# Reading a Nanobody Interface on a Bacterial Cytoplasmic Protein

The target is a cytoplasmic protein from bacteria, and the stretch used here may be only one domain of it. The binder is a nanobody, a single antibody domain that contacts its target mainly through three loops, CDR1, CDR2 and CDR3. Residues are numbered sequentially along each chain shown.

Target sequence: MINHFEEAHRFSRFNRKSLESDSTCGCFYCIEIYHPEKIDDWADEDENTAICPYCGIDSVIGESSGYPITKEFLKSMHEVWF

Starting binder sequence: QVQLQESGGGLVQAGGSLRLSCAASGRTDSIYYMGWFRQAPGTEREFVAAIRTSSGRTYYADSVKGRFTISIDKAKNTVYLQMNSLKPEDTAVYYCAARDPSARRPGEFYWGQGTQVTVSS

In silico complex, binder last:
């Protein structure tokens, strides 16, 4: 059975192109929600994975993931992964 | 394999300072993130500060901004947390954390054993 909070983390890796077209993203570690333009650091060898500008953790998802970018959803993801 | 060893914890009066150290050993060449988390009894582990090992870019929780400073000595593979203007609410076990690109899951860090920081009034 697929848990939405578990499945959603797959959109936190290699997400540079998706985030460039989004207007909203959030970090499921620190629960900050912001415009992707705030992202100025990128992880992995190809620099394609967003790093949260507030906590430095690669746990950012955008609205293009199809999941709600709300504090409630991000807090639920936090409880699954952290 | 990465091993992390914290030091520098202790008891200090409110308004005082402490400096924590975390020495990394083992396969450290790919670590891109080192930082500090803390946990008080009955609470979940919370982010404090982190540093990007290649660029030196720093990140801070709002609760410590302006009071804590993270730094790195790349030659020693050691990160430091300078804690100034300490408050009783800073009392916690402080854990060093490291992350490398092989981590497949969001919560996968290498962790130290922790060092106790106690701030009395």
């Amino acid at each position: 059975m697929i848990n939405h909070f578990e499945e959603a983390h797959r959109f936190s890796r290699f997400n540079r192109k998706s985030l460039e077209s989004d207007s909203t993203c959030g970090c499921f570690y620190c629960i900050e929600i912001y415009h992707p333009e705030k992202i100025d650091d990128w992880a992995d060898e190809d620099e394609n994975t967003a790093i949260c500008p507030y906590c430095g953790i690669d746990s950012v998802i955008g609205e293009s993931s199809g999941y709600p970018i709300t504090k409630e959803f991000l807090k639920s993801m936090h409880e699954v992964w952290f | 394999q990465v091993q992390l060893q914290e030091s520098g914890g202790g008891l200090v009066q409110a308004g005082g300072s402490l400096r924590l150290s975390c020495a990394a050993s083992g396969r450290t060449d790919s670590i891109y993130y080192m930082g500090w988390f803390r946990q008080a009894p009955g609470t979940e582990r919370e982010f404090v500060a982190a540093i990007r090992t290649s660029s030196g870019r720093t990140y801070y929780a709002d609760s410590v901004k302006g009071r804590f400073t993270i730094s790195i000595d790349k030659a020693k593979n050691t990160v430091y947390l300078q804690m100034n203007s300490l408050k009783p609410e800073d009392t916690a076990v402080y854990y060093c954390a490291a992350r490398d690109p092989s981590a497949r899951r969001p919560g996968e860090f290498y962790w130290g054993q922790g060092t106790q920081v106690t701030v009395s009034s």

The site on the target is mostly loop. One part is acidic, with Asp40, Asp41, Asp44, Glu47 and Asp58. Another is greasy and aromatic, with Phe28, Tyr29, Trp81 and Phe82, and His9 lies alongside. Between them run Ile51, Pro53, Cys55, Gly56 and Ile57.

Structures and binding effects alike were computed, the latter from a model's own judgment of the interface; nothing was measured, and whether any design really binds is unknown. Each step altered the current lead, and its substitutions were carried forward only if the prediction improved. Try guessing each outcome from the heading.

## Step 1: Tyr32Trp/Arg52Thr/Arg57Ser

Tyr32Trp/Arg52Thr/Arg57Ser vs. the current lead: predicted to be about equivalent, so the lead stayed as it was. In CDR1, Tyr32 had hydrogen-bonded to the target's Asp58; Trp32 instead packed against Ala43, Ile51 and Asp58. In CDR2, Arg52 had formed a salt bridge with Asp41 and a hydrogen bond to the backbone of Trp42, while Thr52 kept only a hydrogen bond to Asp41. Arg57 lost its salt bridge with Asp40, and Ser57 merely grazed Asp41. The binder's Ser55 gained a hydrogen bond to Asp41. Perhaps the new packing by Trp32 offset the lost charge pairs.

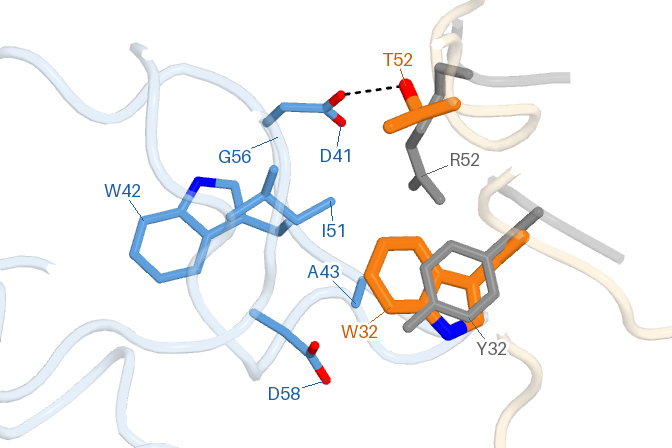
Tyr32Trp and Arg52Thr near the target's Asp41, Trp42, Ala43, Ile51, Gly56 and Asp58, with the old side chains gray, the new ones orange and the target's residues blue. The close-ups each come from a single predicted structure, whose polar contacts are dashed; the description keeps to bonds found in a majority of the models.

## Step 2: Arg52Tyr/Gly56Glu/Pro106Gly

What was modeled here was Arg52Tyr/Gly56Glu/Pro106Gly, and it appeared to impair predicted binding severely; the lead did not change. Arg52 had paired with Asp41, and the binder's Gly56, also in CDR2, had no lasting contact. Pro106, in CDR3, had nestled among the target's His9, Phe28, Trp81 and Phe82. The model settled on no reliable placement for the variant, so its new contacts are unknown. One likely cost is at position 106, where glycine has no side chain to fill that greasy pocket.

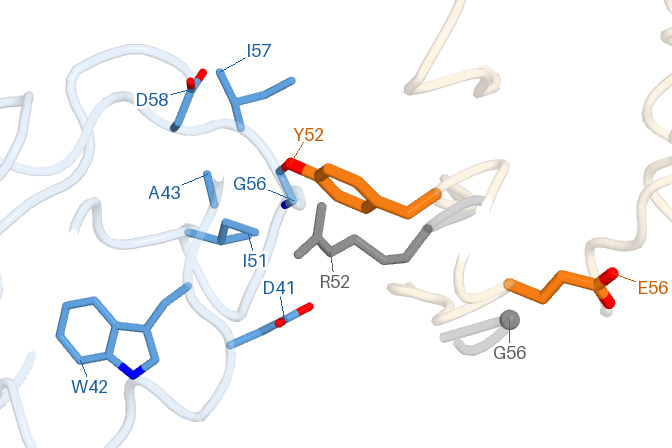
Arg52Tyr and Gly56Glu beside the target's Asp41, Trp42, Ala43, Ile51, Gly56, Ile57 and Asp58.

## Step 3: Met34Val/Arg57Ser/Arg105Tyr

Annotation for the binder: Met34Val/Arg57Ser/Arg105Tyr was predicted to make it bind the target about as well as before, and the lead was retained. Position 34, in CDR1, had no lasting contact with either residue. Ser57 again gave up the salt bridge with Asp40 and only skimmed Asp41. In CDR3, Tyr105 packed against Trp81, as Arg105 had. Elsewhere, the binder's Tyr33 gained a hydrogen bond to the backbone of Cys55, and Phe109 reached Phe82. An aromatic tyrosine is a natural neighbor for Trp81, which may help explain why losing the arginine was tolerated.

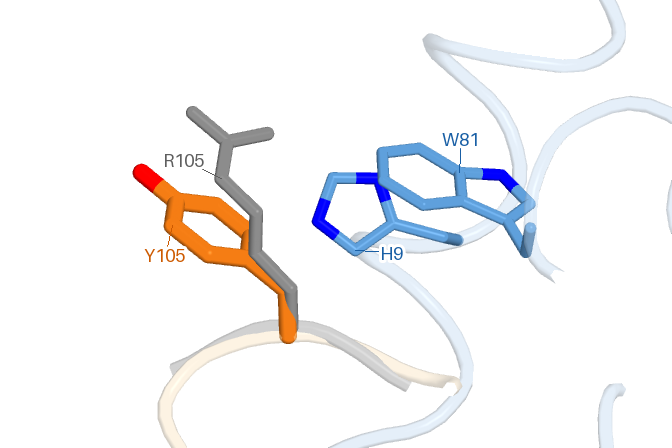
Arg105Tyr beside the target's His9 and Trp81.

## Step 4: Tyr33Ala/Arg57Gln/Tyr59Asn

Tyr33Ala/Arg57Gln/Tyr59Asn vs. the current lead: much weaker, by prediction, and not carried forward. Tyr33, in CDR1, had packed against the target's Gly56 and Ile57. Tyr59, in CDR2, had covered Pro53, Cys55 and Gly56 while hydrogen-bonding to Asp41. Arg57 had paired with Asp40. No trustworthy arrangement emerged for the replacements. Losing two aromatic side chains at once probably stripped away much of the packing, though the step cannot divide the blame.

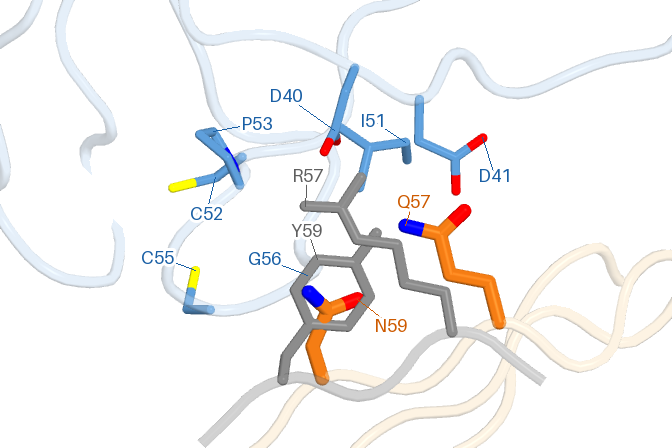
Arg57Gln and Tyr59Asn near the target's Asp40, Asp41, Ile51, Cys52, Pro53, Cys55 and Gly56.

## Step 5: Tyr32Met/Arg105Lys/Phe109Trp

What was modeled next was Tyr32Met/Arg105Lys/Phe109Trp, and it appeared to impair binding to the target, so the lead stood. Before the change, Tyr32 hydrogen-bonded to Asp58, Arg105 lay against Trp81, and Phe109, in CDR3, packed against Ile57. Where the new side chains would sit remained uncertain. Tryptophan is bulkier than phenylalanine and may not have fitted the space beside Ile57, but the other two substitutions could equally have contributed.

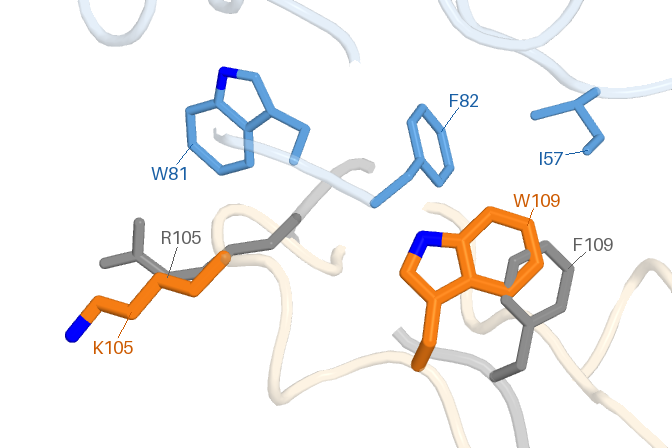
Arg105Lys and Phe109Trp near the target's Ile57, Trp81 and Phe82.

## Step 6: Tyr59Met/Arg105Trp/Pro106Thr

Annotation for the binder: Tyr59Met/Arg105Trp/Pro106Thr was expected to make it bind the target worse, and the earlier lead was kept. Tyr59 had packed against Pro53, Cys55 and Gly56 and hydrogen-bonded to Asp41; Arg105 and Pro106 had both contacted Trp81, with Pro106 also touching His9, Phe28 and Phe82. The variant's contacts could not be read with confidence. Threonine brings a polar hydroxyl into the mainly greasy surroundings of position 106, a plausible but unisolated cost.

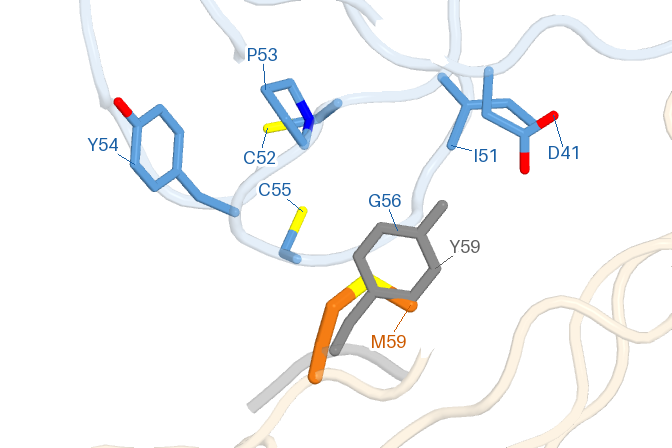
Tyr59Met near the target's Asp41, Ile51, Cys52, Pro53, Tyr54, Cys55 and Gly56.

## Step 7: Tyr59Leu/Arg99Lys/Pro106Ser

Tyr59Leu/Arg99Lys/Pro106Ser vs. the current lead: much weaker in the model's estimate, leaving the lead in place. Arg99, in CDR3, had formed a salt bridge with the target's Asp58. Lysine keeps the positive charge, so charge alone does not account for the result. Tyr59 had both packed and hydrogen-bonded, and Pro106 had filled the aromatic pocket. The new placements were unresolved. Leucine offers neither an aromatic ring nor a hydroxyl, which may have hurt at position 59.

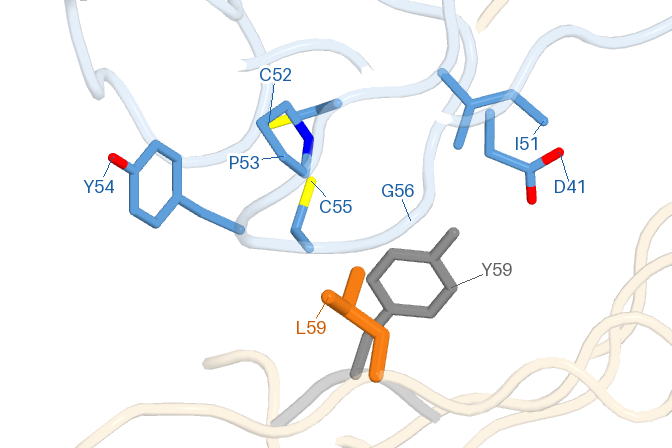
Tyr59Leu near the target's Asp41, Ile51, Cys52, Pro53, Tyr54, Cys55 and Gly56.

## Step 8: Tyr33Trp/Tyr59Met/Arg99His

What was modeled in this step was Tyr33Trp/Tyr59Met/Arg99His, and it appeared to impair predicted binding badly; nothing was carried forward. The old Tyr33 packed against Gly56 and Ile57, Tyr59 covered Pro53, Cys55 and Gly56, and Arg99 paired with Asp58. The model gave no dependable picture of what replaced them. Histidine is mostly uncharged near neutral pH, so it may have been a poorer partner for Asp58, although all three positions changed together.

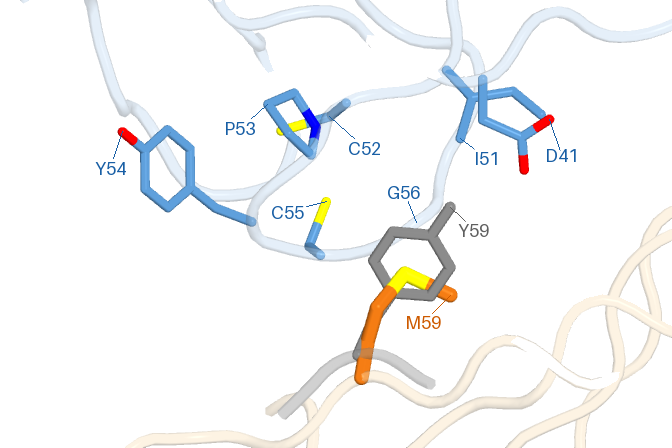
Tyr59Met, from the set with Tyr33Trp and Arg99His, near the target's Asp41, Ile51, Cys52, Pro53, Tyr54, Cys55 and Gly56.

## Step 9: Arg52Leu/Tyr59Asn/Gly107Asn

Annotation for the binder: Arg52Leu/Tyr59Asn/Gly107Asn was predicted to make it bind the target worse, so the lead was unchanged. Arg52 had engaged Asp41, Ile51 and the backbone of Trp42. Tyr59 had spanned Pro53, Cys55 and Gly56, and Gly107, in CDR3, had just brushed Trp81 and Phe82. The contacts made by the new residues were not defined. Asparagine is smaller than tyrosine and has no ring, so it probably covered less of the surface at position 59.

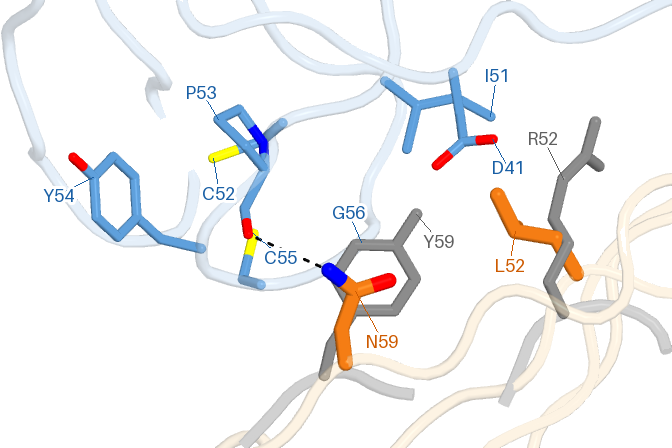
Arg52Leu and Tyr59Asn near the target's Asp41, Ile51, Cys52, Pro53, Tyr54, Cys55 and Gly56.

## Step 10: Arg52Phe/Arg57Asn/Gly107Arg

Arg52Phe/Arg57Asn/Gly107Arg vs. the current lead: predicted to be much weaker, and set aside. The two CDR2 arginines had formed salt bridges, Arg52 with Asp41 and Arg57 with Asp40, while Gly107 sat lightly against Trp81 and Phe82. No firm pose showed where Phe52, Asn57 or Arg107 went. A large arginine in place of glycine may have crowded the surface near Trp81, but the step does not separate that from the CDR2 changes.

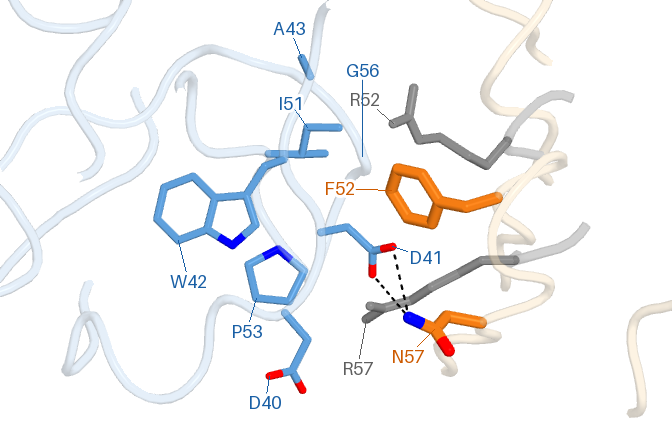
Arg52Phe and Arg57Asn near the target's Asp40, Asp41, Trp42, Ala43, Ile51, Pro53 and Gly56.

## Step 11: Tyr33Trp/Tyr59Arg/Ala103Leu

What was modeled was Tyr33Trp/Tyr59Arg/Ala103Leu, and it appeared to impair binding to the target; the lead remained. This time the contacts were visible. Trp33 lost Tyr33's steady hold on Gly56 and Ile57. Arg59 made a salt bridge with Asp40, hydrogen-bonded to the backbone of Pro53 and packed against Pro53, but no longer covered Cys55 or Gly56. Leu103, in CDR3, grazed Arg13 just as Ala103 had, and Pro106 lost Phe82. The new charge pair probably did not repay the lost packing.

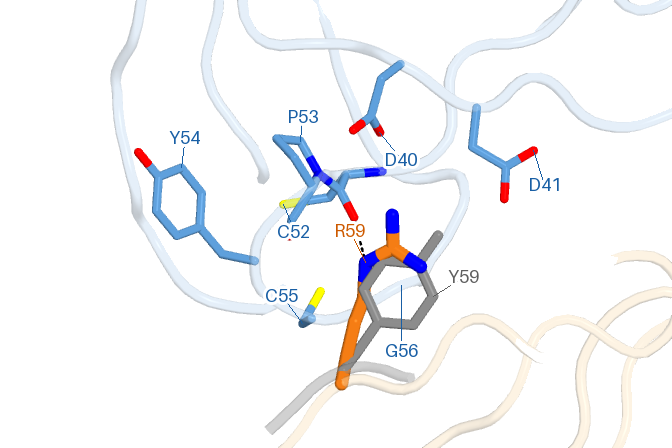
Tyr59Arg near the target's Asp40, Asp41, Cys52, Pro53, Tyr54, Cys55 and Gly56.

## Step 12: Tyr32Phe/Tyr33Pro/Gly107Leu

Annotation for the binder: Tyr32Phe/Tyr33Pro/Gly107Leu was modeled to make it bind the target worse, and the lead was kept. Phe32 lacks the tyrosine hydroxyl; the hydrogen bond to Asp58 disappeared and the ring packed against Ala43. Pro33 only skimmed Gly56. Leu107 did pack against Phe28 and Trp81, and Phe109 gained Phe82, yet Arg105 lost Trp81 and Pro106 lost Phe28 and Phe82. Leu107 may have taken space that its neighbors had been using.

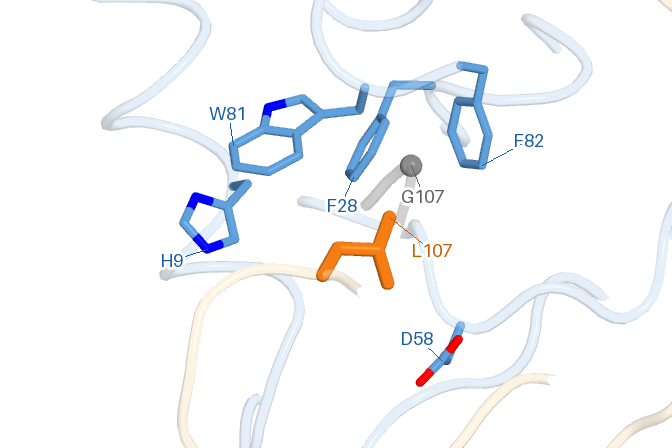
Gly107Leu near the target's His9, Phe28, Asp58, Trp81 and Phe82, with the old binder laid onto the new pose.

## Step 13: Tyr33Pro/Tyr59Glu/Phe109Ile

Tyr33Pro/Tyr59Glu/Phe109Ile vs. the current lead: much weaker, according to the prediction, with no change to the lead. All three original residues were aromatic: Tyr33 and Phe109 both packed against Ile57, and Tyr59 hydrogen-bonded to Asp41. The variant's own contacts were too uncertain to interpret. Glutamate is negatively charged, so near Asp41 it would likely have met repulsion, though two aromatic contacts were also at risk.

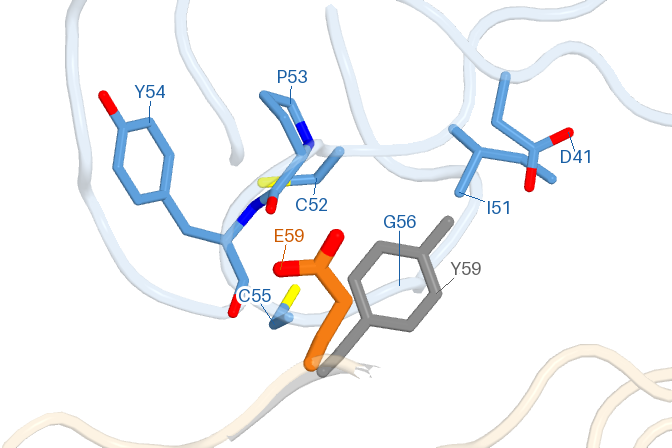
Tyr59Glu near the target's Asp41, Ile51, Cys52, Pro53, Tyr54, Cys55 and Gly56, with the variant laid onto the earlier design's pose.

## Step 14: Tyr32Lys/Tyr33Gln/Pro106Ile

What was modeled here was Tyr32Lys/Tyr33Gln/Pro106Ile, and it appeared to impair predicted binding, so it was not adopted. Lys32 found no lasting partner after Tyr32's bond to Asp58 was lost. Gln33 hydrogen-bonded to the backbone of Gly56 but gave up the packing. Ile106 merely skimmed Val80 and Trp81, where Pro106 had met His9, Phe28, Trp81 and Phe82. The binder's Phe47 also lost its backbone hydrogen bond to Tyr29. Isoleucine is greasy too, so its different shape may be what failed to suit the pocket.

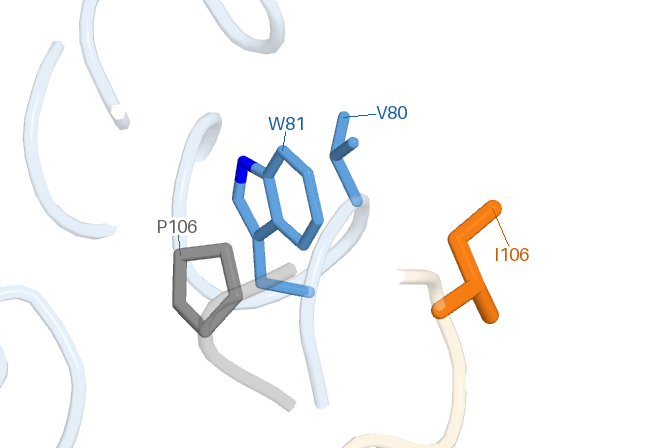
Pro106Ile near the target's Val80 and Trp81, with the old binder laid onto the new pose.

## Step 15: Tyr32Lys/Arg57Tyr/Tyr59Phe

Annotation for the binder: Tyr32Lys/Arg57Tyr/Tyr59Phe was predicted to make it bind the target much worse, and the lead persisted. Tyr32 had hydrogen-bonded to Asp58, Arg57 had paired with Asp40, and Tyr59 had combined packing with a hydrogen bond to Asp41. The replacements had no reliable modeled positions. Phe59 keeps the ring but not the hydroxyl, so the bond to Asp41 was probably lost; how much that mattered beside the other changes is unclear.

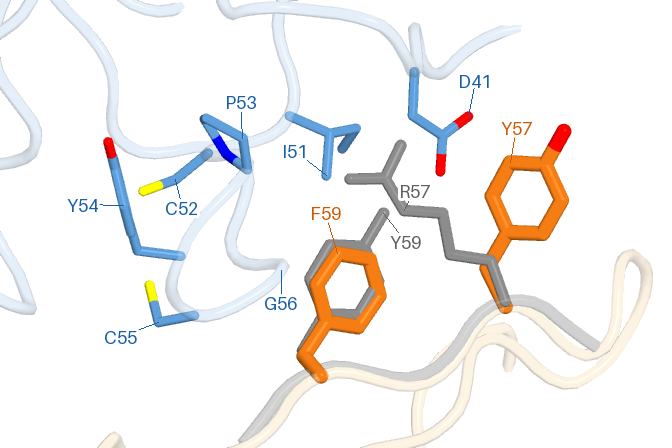
Arg57Tyr and Tyr59Phe near the target's Asp41, Ile51, Cys52, Pro53, Tyr54, Cys55 and Gly56.

## Step 16: Arg52Met/Arg57Asn/Arg105Tyr

Arg52Met/Arg57Asn/Arg105Tyr vs. the current lead: predicted to be stronger, and all three substitutions were carried forward. Met52 still packed against Asp41 and Ile51, without Arg52's salt bridge or its bond to Trp42. Asn57 exchanged the salt bridge with Asp40 for a hydrogen bond to Asp41. Tyr105 packed against both His9 and Trp81. Elsewhere, Tyr32 gained Ala43, Phe37 gained Ile57, and Ser55 gained a hydrogen bond to Asp41. These added contacts may together have outweighed two lost charge pairs.

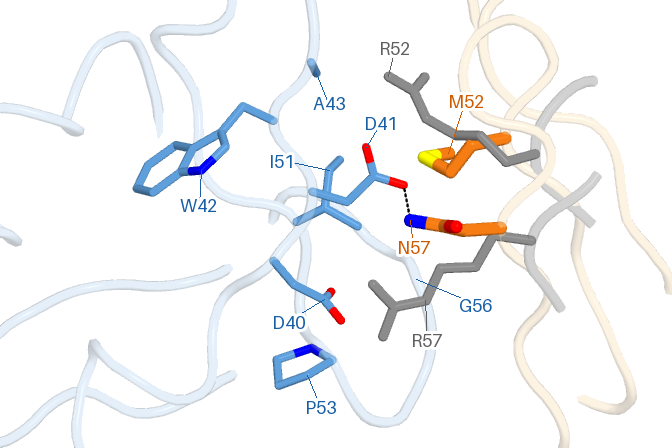
Arg52Met and Arg57Asn near the target's Asp40, Asp41, Trp42, Ala43, Ile51, Pro53 and Gly56.

## Step 17: Tyr32Lys/Met52Arg/Gly56Glu

What was modeled on the new lead was Tyr32Lys/Met52Arg/Gly56Glu, and it appeared to enhance binding to the target; the set became the current lead. Arg52 returned, restoring the salt bridge with Asp41 and keeping its packing against Ile51. Lys32 gave up Tyr32's contacts with Ala43 and Asp58 and made no steady ones, and the binder's Glu56 made none either. Ala103 gained a backbone hydrogen bond to Arg13, while Phe37 lost Ile57 and Pro106 lost Phe82. The regained charge pair may have helped, but the contacts do not fully explain the gain.

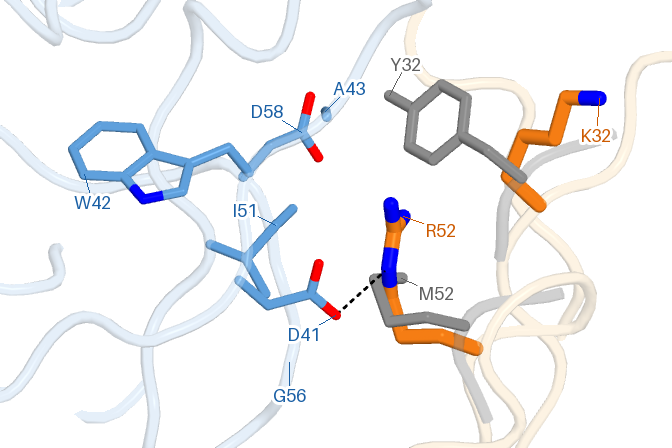
Tyr32Lys and Met52Arg near the target's Asp41, Trp42, Ala43, Ile51, Gly56 and Asp58.

## Step 18: Met34Val/Ser54Arg/Pro101Lys

Annotation for the binder: Met34Val/Ser54Arg/Pro101Lys was predicted to make it bind the target much better, and it was carried forward. Ser54, in CDR2, had no steady contact; Arg54 formed a salt bridge with Glu47 and hydrogen bonds to the backbones of Trp42 and Asp44. Val34 stayed out of contact. Pro101, in CDR3, lost its backbone hydrogen bond to Arg13, and Lys101 just grazed Asp44. Lys32 now paired with Asp58, and Pro106 regained Phe82. Arg52 swapped its Asp41 salt bridge for a hydrogen bond to the backbone of Gly56, and Phe47 lost its contacts with Tyr29. Positive charge facing this acidic patch is the likeliest source of the gain, though Arg54 was not tested alone.

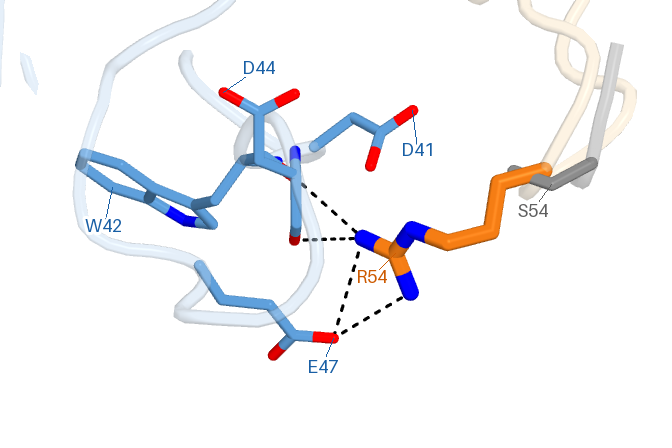
Ser54Arg near the target's Asp41, Trp42, Asp44 and Glu47.

## The final design

The design from Step 18 was the overall best, with predicted binding far stronger than that of the starting binder.

Final binder sequence: QVQLQESGGGLVQAGGSLRLSCAASGRTDSIKYVGWFRQAPGTEREFVAAIRTRSENTYYADSVKGRFTISIDKAKNTVYLQMNSLKPEDTAVYYCAARDKSARYPGEFYWGQGTQVTVSS

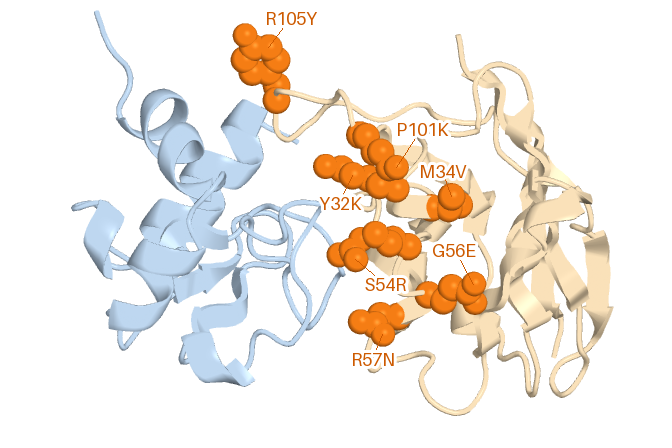
The whole final complex, with the target pale blue, the binder pale orange, and the side chains that differ from the start shown as orange spheres.

## What this target wants from a binder

The predictions favor positive charge facing the acidic patch. Arg54 reaches Glu47, Arg99 pairs with Asp58, and Lys32 pairs with Asp44 and Asp58 in the final model. Placement and context matter: Lys32 appeared in two weaker sets before it appeared in a stronger one. At 99, both lysine and histidine came in much weaker sets, so arginine is the safer choice.

Tyrosines at 33 and 59 suit the stretch from Pro53 to Ile57. Every set that replaced either was predicted to be weaker, whether the newcomer was small, greasy, charged or another aromatic. CDR3 should keep Pro106 in the pocket formed by His9, Phe28, Trp81 and Phe82, Phe109 against Ile57, and a small glycine at 107; no set that changed these did well. Tyrosine at 105 was tolerated or better, whereas lysine and tryptophan came in weaker sets.

Positions 52 and 57 are more forgiving. Arginine, methionine and threonine at 52 all appeared in sets that held up, while tyrosine, phenylalanine and leucine did not. At 57, serine was tolerated and asparagine had mixed results, ending in the final design with a hydrogen bond to Asp41. What to avoid is negative charge at 59, bulk at 107, and the loss of the central tyrosines. Because substitutions always came in threes, these remain leanings of the predictions, not isolated effects.